# Mutating an antibody Fv against BL17

The starting design is an antibody Fv that sits across two loops and an adjoining strand of the bacterial protein BL17. All structures and binding effects here are model predictions, and experiments could show something different.

Target: MKAKLEADDSVVEVKAKAGSDGRLFGAVSSKQVVEAADKQLGIKLDKHKMDMKEPIRALGFSNIKIKLHKQVEATVRVHVVEQ

Starting design: VH: DVQLQESGPSLVKPSQTLSLTCSVTGDSFIYGNWSWIRKFPGNRLEYMGYVLYDDKIKYNPSLKSRISITRDTSKNQYYLDLNSVTTEDTATYYCANRHDLYWGQGTLVTVSA VL: DIVLTQSPATLSVTPGNSVSLSCRASQSEDQMDHWYQQKSHESPRLLIKYTSIRDSGIPSRFRGRGRGTRFRLSINSVETEDFGMYFCQQDGSRGDTFGGGTKLEIK

Predicted complex (target, then binder):
Amino acid sequence: MKAKLEADDSVVEVKAKAGSDGRLFGAVSSKQVVEAADKQLGIKLDKHKMDMKEPIRALGFSNIKIKLHKQVEATVRVHVVEQ
Amino acid sequence: DVQLQESGPSLVKPSQTLSLTCSVTGDSFIYGNWSWIRKFPGNRLEYMGYVLYDDKIKYNPSLKSRISITRDTSKNQYYLDLNSVTTEDTATYYCANRHDLYWGQGTLVTVSA
Amino acid sequence: DIVLTQSPATLSVTPGNSVSLSCRASQSEDQMDHWYQQKSHESPRLLIKYTSIRDSGIPSRFRGRGRGTRFRLSINSVETEDFGMYFCQQDGSRGDTFGGGTKLEIK
Repeated sequence: MKAKLEADDSVVEVKAKAGSDGRLFGAVSSKQVVEAADKQLGIKLDKHKMDMKEPIRALGFSNIKIKLHKQVEATVRVHVVEQ
Repeated sequence: DVQLQESGPSLVKPSQTLSLTCSVTGDSFIYGNWSWIRKFPGNRLEYMGYVLYDDKIKYNPSLKSRISITRDTSKNQYYLDLNSVTTEDTATYYCANRHDLYWGQGTLVTVSA
Repeated sequence: DIVLTQSPATLSVTPGNSVSLSCRASQSEDQMDHWYQQKSHESPRLLIKYTSIRDSGIPSRFRGRGRGTRFRLSINSVETEDFGMYFCQQDGSRGDTFGGGTKLEIK
């Protein structure tokens, strides 16, 4: 799972509405990231293992750490794009 | 953790261009929306402008004729150029992530003959 | 652009007492309010983001609130480490601005 998440082309895309300054009208939650990862990469993530202290509030890229196992951590790369 | 570090000259002569670099490092790299902010002697803060991940830019109108903000995502660096500086541009310059609100340590730039 | 007016300019308080700092925007738009503490020769320290969310590690005695053009930072039971400058910032589609600051000093 770690290698698949961290492959060069493994980016989870989430569409959201944003203002002209790139700030989202809402926010992207860990639930939305999990749903997009399943649909786009076929990877089932546990949202309770993701280090998302806060939802994503802007367009652009985010790196989110996820604990896959007790001593194994991976990075989920998220691209929030304008809807 | 993400760290932001401003770098560039600490002394610039009047009429020259002030050029600063913001370098982003750390375990979690966040591509995103980056801003430049300065603090004058006397503690007044001024927002200078931002660049978005898709290269859209907005400048403070008072600086629009003199300012340029650019980036190089391959180097994780963000740049500020301020043309035609005067002694009134003496300030501590900060870079920051616009929406996650991480700030750099700041760098003092003095404009003096 | 949006003008932020902070009041009072200076606020004197005895430690243990509570205070409230005001930040008013010239227009009510889609802006969010952020609050910073700045001590001499230090970078601004983020306290409150998005009007009411404390940043990680900020004591619960700091509380932000706001609606429309009116934003406030409350500090319950001020401690001696709380003295310094406080700035509000707004961001929104009309641009980003800072308030002029409130100096919190010992009475």

Numbering runs sequentially along each chain. On the first target loop, D21 forms a salt bridge with heavy R98 and lies against heavy Y50 and L52, while target R23 pairs with light D91. On the second, light K49 pairs with target E54, light Y50 rests on target R57, and heavy N33 hydrogen-bonds to the backbone of target L59. Heavy Y53 covers target L59, G60 and F61, where that loop becomes a strand, and heavy Y31 also leans on target F61.

1. Heavy N33→Q + L52→W + R98→S + H99→P is predicted to stabilize the complex greatly. In CDR-H2, heavy W52 reaches target G22 and L59 as well as the D21 that leucine touched, so its broad ring spans both loops. Heavy Q33 moves its hydrogen bond from the backbone of target L59 to that of S20, heavy S98 gives up the salt bridge to target D21, and heavy P99 keeps histidine's contacts with target R23 and A58. The pose shifts, bringing heavy I30 onto target F61 and breaking the light chain's salt bridges to target E54 and R23. Better packing plausibly outweighs the lost charge pairs, although no mutation is isolated. This candidate becomes the incumbent.

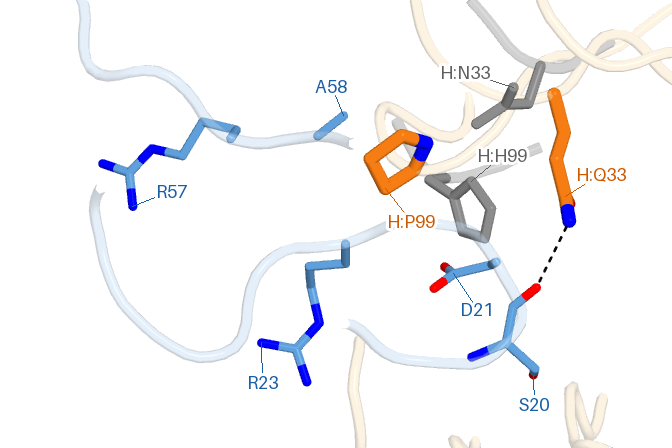
Heavy H99→P and N33→Q near target S20, D21, R23 and A58, with old side chains gray, new ones orange and target residues blue. These views use one predicted model apiece and draw its polar contacts as dashes; the text goes by what most predictions agree on, which may be fewer bonds.

2. Heavy Q33→E + light M32→F is predicted to destabilize the complex severely. Heavy Q33 bonds to the backbone of target S20 and lies against D21, so glutamate would put one acid beside another. Light M32 has no consistent target contact. The candidate cannot be placed reliably on the target, which leaves charge repulsion as an inference.

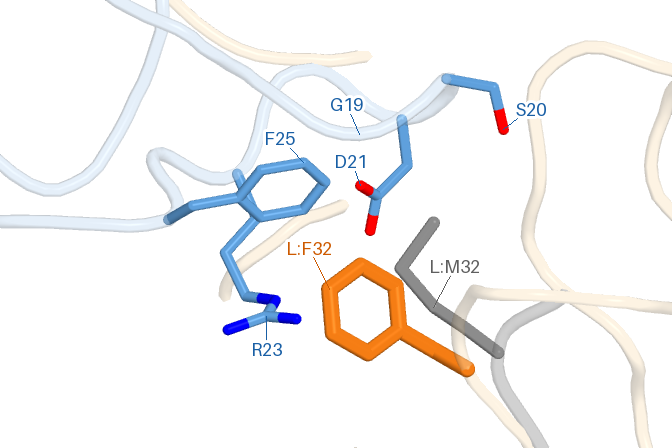
Light M32→F with target S20, D21, R23 and F25.

3. With heavy I30→G + P99→E, the prediction is a much less stable complex. Heavy I30 holds target F61 through both packing and a backbone hydrogen bond, and heavy P99 rests on target R23 and A58. No dependable pose emerges. Gaining a glycine and losing a proline could loosen both binder loops, besides removing nonpolar surface.

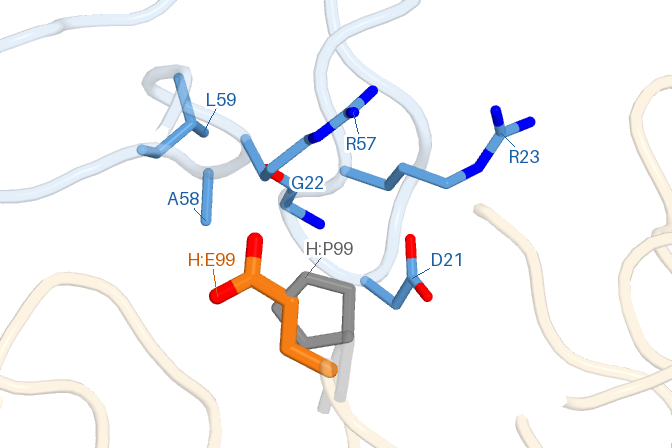
Heavy P99→E beside target D21, R23 and A58.

4. Heavy I30→F + heavy Y53→N + light D91→Y + light S93→T is predicted to destabilize the complex sharply. Heavy Y53 lies across target L59, G60 and F61 and hydrogen-bonds to H79, a span asparagine is probably too short to cover. The new rings may also crowd heavy I30's site on target F61 and light D91's on target D21, whereas light S93 only grazes target S20. With the pose uncertain, these possibilities stay open.

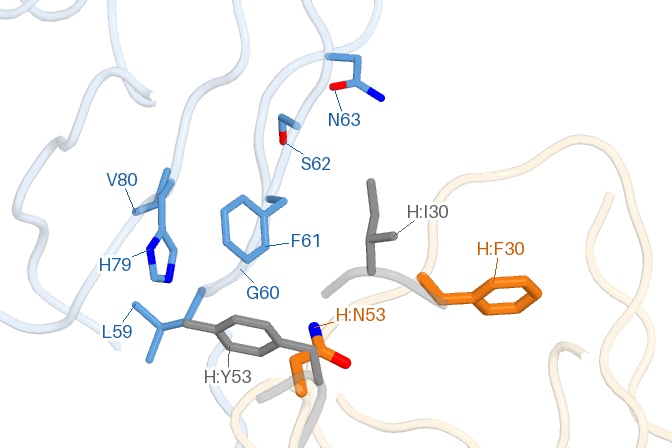
Heavy Y53→N and I30→F around target L59, G60, F61 and H79.

5. A large destabilization is predicted for heavy Y31→S + heavy Q33→N + heavy P99→Q + light D91→G. The mutations remove the ring lying on target A58 and G60, shorten the amide that reaches target S20, and replace the proline against target R23. Removing light D91 should ease repulsion from target D21, but also sacrifices packing there. No clear binding mode shows which change matters.

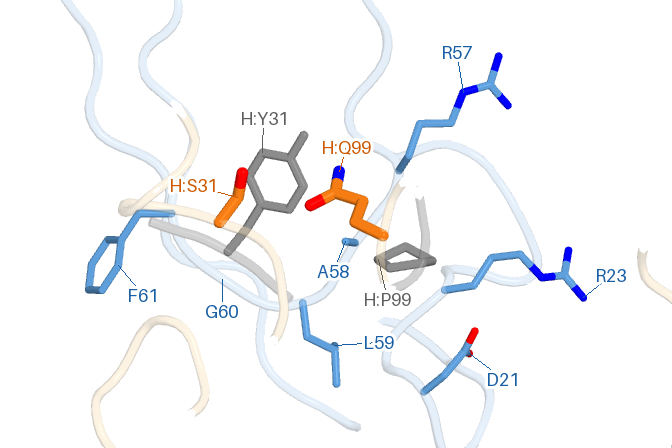
Heavy P99→Q and Y31→S near target R23, A58, G60 and F61.

6. Heavy G32→Q + Y53→F strongly destabilizes the modelled complex. Heavy G32 makes a backbone-to-backbone hydrogen bond with target L59, a close approach that a side chain might obstruct. Phenylalanine keeps the ring of heavy Y53 but lacks the hydroxyl for bonding to target H79. Either change could explain why the Fv finds no settled position.

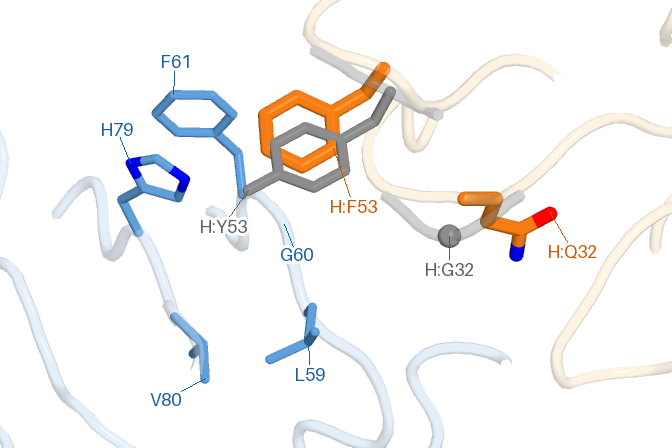
Heavy Y53→F and G32→Q with target L59, F61 and H79.

7. Heavy G32→N + heavy Y53→F + heavy S98→Y + light S93→E is predicted to leave the complex far less stable. The same bonds to target L59 and H79 are at risk. Heavy S98 and light S93 only brush target D21 and S20, respectively, and a bulky ring or another acid may fit poorly there. The pose is too uncertain to confirm this.

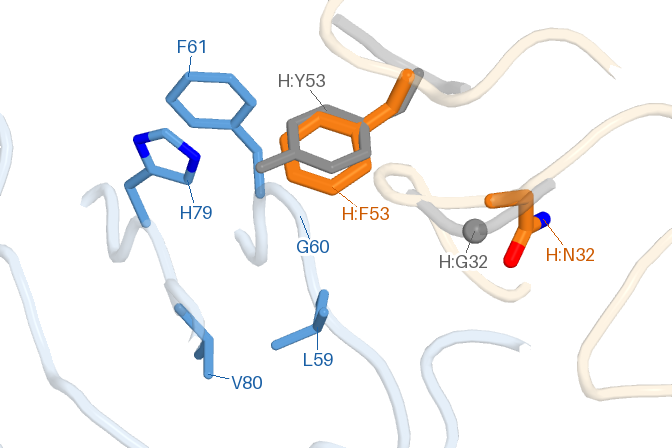
Heavy Y53→F and G32→N with target L59, G60 and H79.

8. For heavy Q33→I + heavy Y53→K + light G92→S + light S93→R, the predicted destabilization is large. Isoleucine cannot make glutamine's side-chain hydrogen bond to target S20, and lysine offers no flat face for target L59 through F61. Both light-chain mutations add bulk near target S20, where the backbone of light G92 makes a hydrogen bond. There is no trustworthy pose from which to read new contacts.

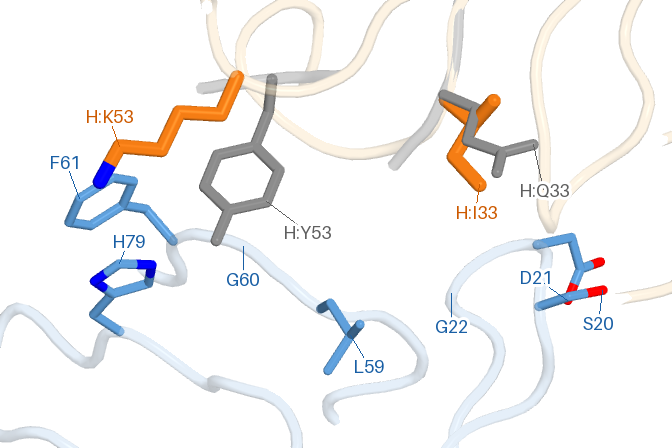
Heavy Y53→K and Q33→I near target S20, D21, L59 and H79.

9. Heavy Q33→N + P99→N is predicted to stabilize the complex greatly. Heavy N33, the starting residue restored, bonds to the backbone of target L59 again, while heavy N99 keeps proline's packing on target A58 but not on R23. As the pose shifts, heavy I30 leaves target F61, heavy Y31 moves onto it, and heavy Y50 settles against target S20 and D21. The shorter amide at heavy 33 may suit this seating, but it was also present in candidate 5, so it does not guarantee a gain. Both mutations are carried forward, with heavy W52 and S98, in the new incumbent.

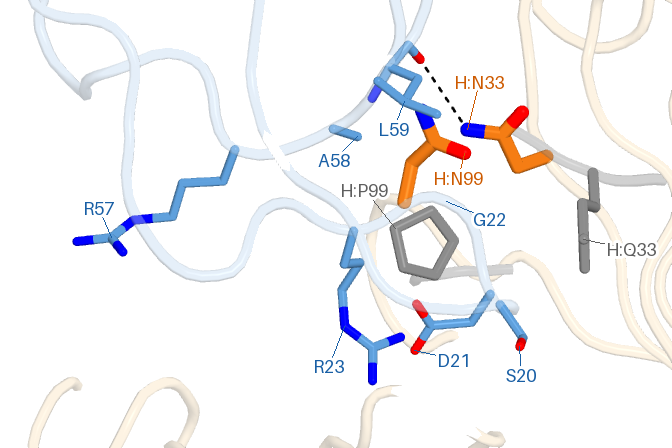
Heavy P99→N and Q33→N among target S20, R23, A58 and L59.

10. Heavy N99→K + light G92→Y is predicted to destabilize the complex severely. Replacing the asparagine on target A58 with lysine could bring a positive charge close to target R23. Light G92 skims target G19, S20 and F25, where there may be no room for tyrosine. Both readings come from the incumbent, since the candidate has no reliable placement.

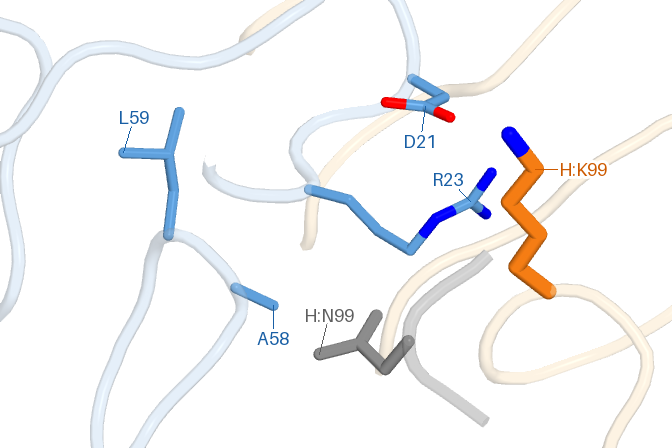
Heavy N99→K beside target D21, R23 and A58.

11. The pair heavy N33→R + light Y50→E greatly destabilizes the computed complex. Arginine is probably too long to reproduce the hydrogen bond from heavy N33 to target L59. Glutamate could in principle pair with target R57, but it replaces a ring that already rests on that residue, and no convincing pose supports such a salt bridge.

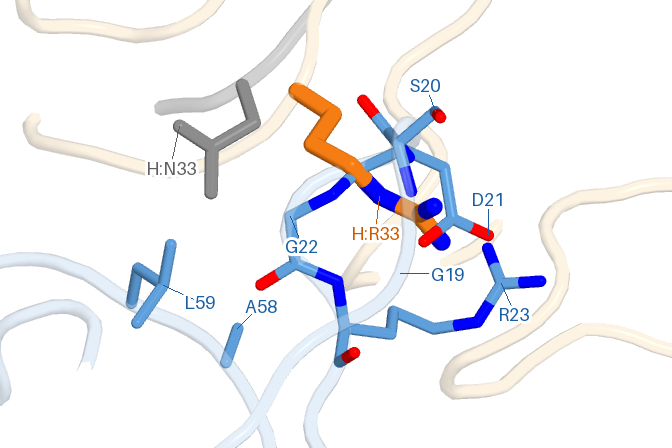
Heavy N33→R with target S20, D21, A58 and L59.

12. Heavy Y50→W + heavy Y53→K + light D91→S + light G92→S brings a steep loss of predicted stability. It removes both the tyrosine that bonds to target H79 and an aspartate paired with target R23. It also enlarges heavy Y50 and light G92, both next to target S20. The pose is unresolved, but disturbing both target loops at once is a plausible cause.

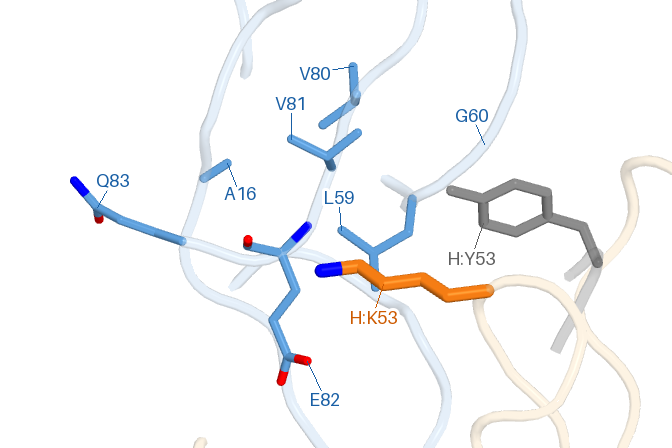
Heavy Y53→K near target L59, G60, V80 and E82.

13. With heavy Y31→K + Y50→A, the complex is predicted to be far less stable. These tyrosines cover separate patches, heavy Y31 on target F61 and heavy Y50 on target S20 and D21. Neither a flexible cation nor a methyl group is likely to replace that aromatic surface, and the Fv adopts no well-defined orientation.

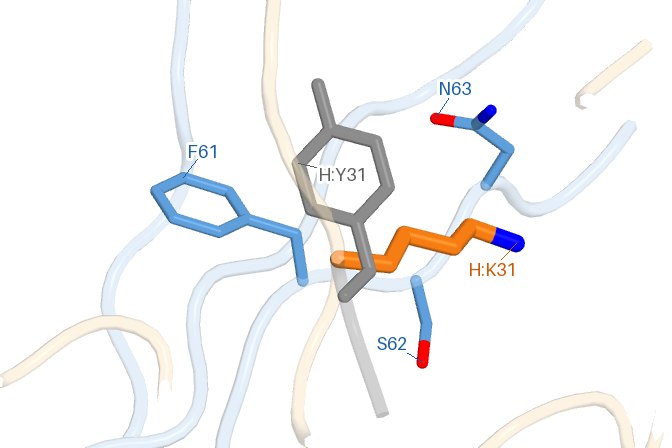
Heavy Y31→K beside target F61, S62 and N63.

14. Heavy W52→L + heavy S98→G + light S93→G + light D96→S is predicted to destabilize the complex strongly. In the incumbent, heavy W52 touches target S20, G22, L59 and E82 and hydrogen-bonds to the S20 backbone, which a leucine side chain cannot do. Light D96 takes its salt bridge to target R23 with it. Heavy S98 and light S93 bond through their backbones to target R23 and S20, respectively, and glycines might make those bonds less steady. The new arrangement is too uncertain to apportion blame.

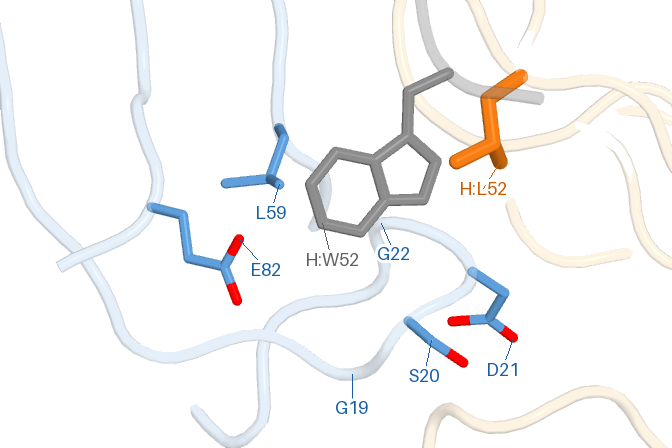
Heavy W52→L among target S20, G22, L59 and E82.

15. A large destabilization is computed for heavy Y31→S + heavy W52→N + heavy S98→G + light G95→P. Heavy N52 keeps none of tryptophan's contacts, and heavy G98 only grazes target D21 and R23. Heavy S31 touches target G60 instead of F61, and light P95 loses glycine's faint contact with target S20. The shifted Fv gains backbone hydrogen bonds from heavy I30 and G32 to target F61 and L59, but heavy N33 loses its bond, and heavy Y50 and K58 leave target S20. The new backbone pairing apparently cannot compensate.

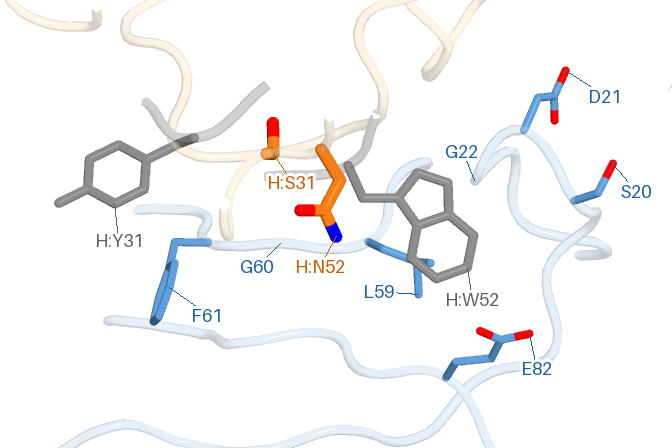
Heavy W52→N and Y31→S near target S20, L59, G60 and F61.

16. Heavy K58→V + light D91→Q is predicted to destabilize the complex sharply. Light D91 sits near the like-charged target D21 but pairs with target R23, so a neutral amide removes attraction along with repulsion. Valine may also fall short of target S20, which heavy K58 reaches. No reliable pose separates the two effects.

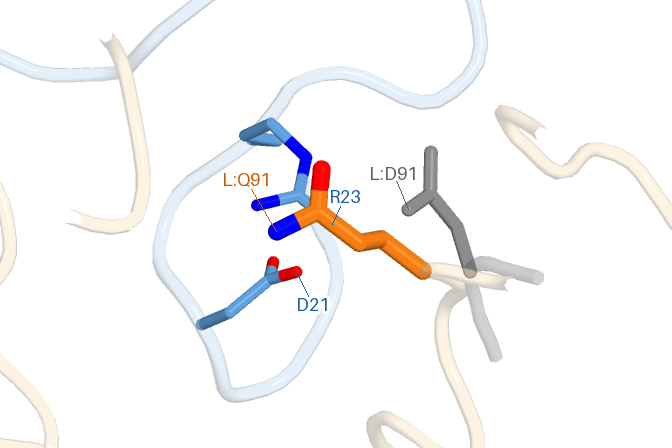
Light D91→Q with target D21 and R23.

17. Heavy K58→G + heavy S98→G + heavy N99→Q + light D91→G makes the modelled complex much less stable. The glycines strip away side chains that meet target S20, D21 and R23, and glutamine lengthens the amide on target A58. Lost contacts and floppier loops could both account for the poorly defined pose.

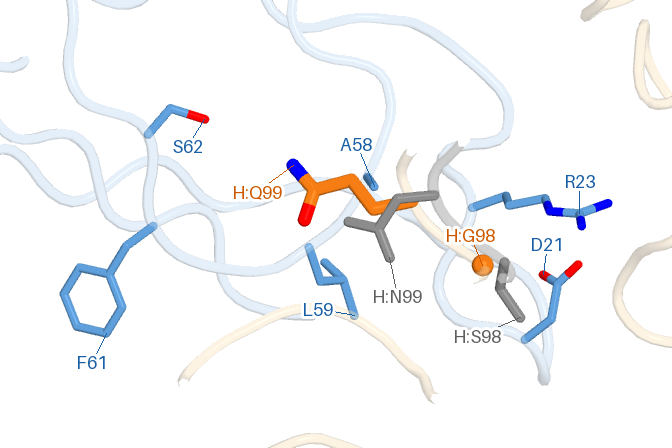
Heavy N99→Q and S98→G beside target D21, R23 and A58.

18. Heavy N33→G + heavy Y50→N + heavy L101→F + light G95→A is predicted to destabilize the complex greatly. The amide bonded to target L59 disappears, as does the ring on target S20 and D21. Larger residues replace heavy L101, against target R23, and light G95, at the edge of target S20. Gaps and crowding may both contribute, though the candidate cannot be positioned with confidence.

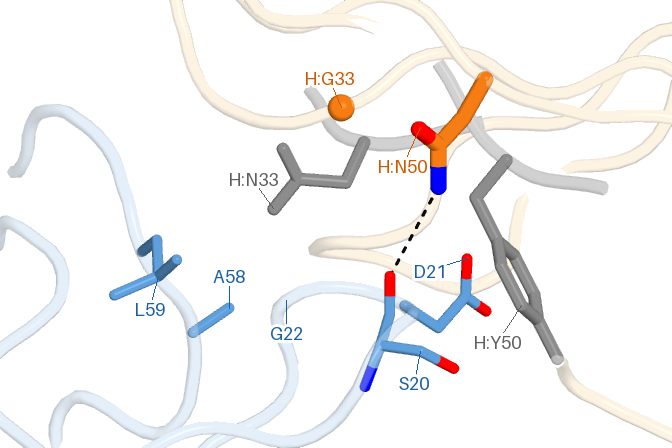
Heavy Y50→N and N33→G near target S20, D21 and L59.

The best design overall is candidate 9, predicted to form a far more stable complex than the start. Its net mutations are heavy L52→W + R98→S + H99→N.

Final design: VH: DVQLQESGPSLVKPSQTLSLTCSVTGDSFIYGNWSWIRKFPGNRLEYMGYVWYDDKIKYNPSLKSRISITRDTSKNQYYLDLNSVTTEDTATYYCANSNDLYWGQGTLVTVSA VL: DIVLTQSPATLSVTPGNSVSLSCRASQSEDQMDHWYQQKSHESPRLLIKYTSIRDSGIPSRFRGRGRGTRFRLSINSVETEDFGMYFCQQDGSRGDTFGGGTKLEIK

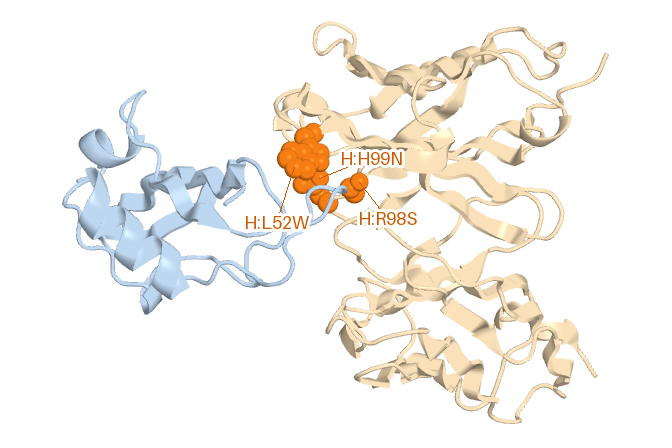
The whole final complex, with the target pale blue, the binder pale orange and side chains that differ from the start as orange spheres.

Against BL17, the predictions favor aromatic side chains that cover both loops and the neighboring strands. Heavy W52 bridges target S20 and L59, and heavy Y53 lies over target L59 through F61 while bonding to H79, so each combines a flat face with a hydrogen-bonding group. Heavy Y31 on target F61, and heavy Y50 and K58 on target S20, extend that coverage.

Close to the loops, the predictions favor short polar residues: heavy N33 for the backbone of target L59, heavy S98 for target D21 and R23, and heavy N99 for target A58. The light chain supplies the charge pairs, with light D91 and D96 on target R23 and light K49 on target E54, while light Y50 covers target R57. A salt bridge to target D21 appears dispensable.

The predictions argue against replacing the interface aromatics, placing charged residues at heavy 33 or 99, trading contact residues for glycine, or removing the light-chain aspartates merely because target D21 is nearby. Every candidate changes several residues, so these preferences are better supported as a set than for any single position.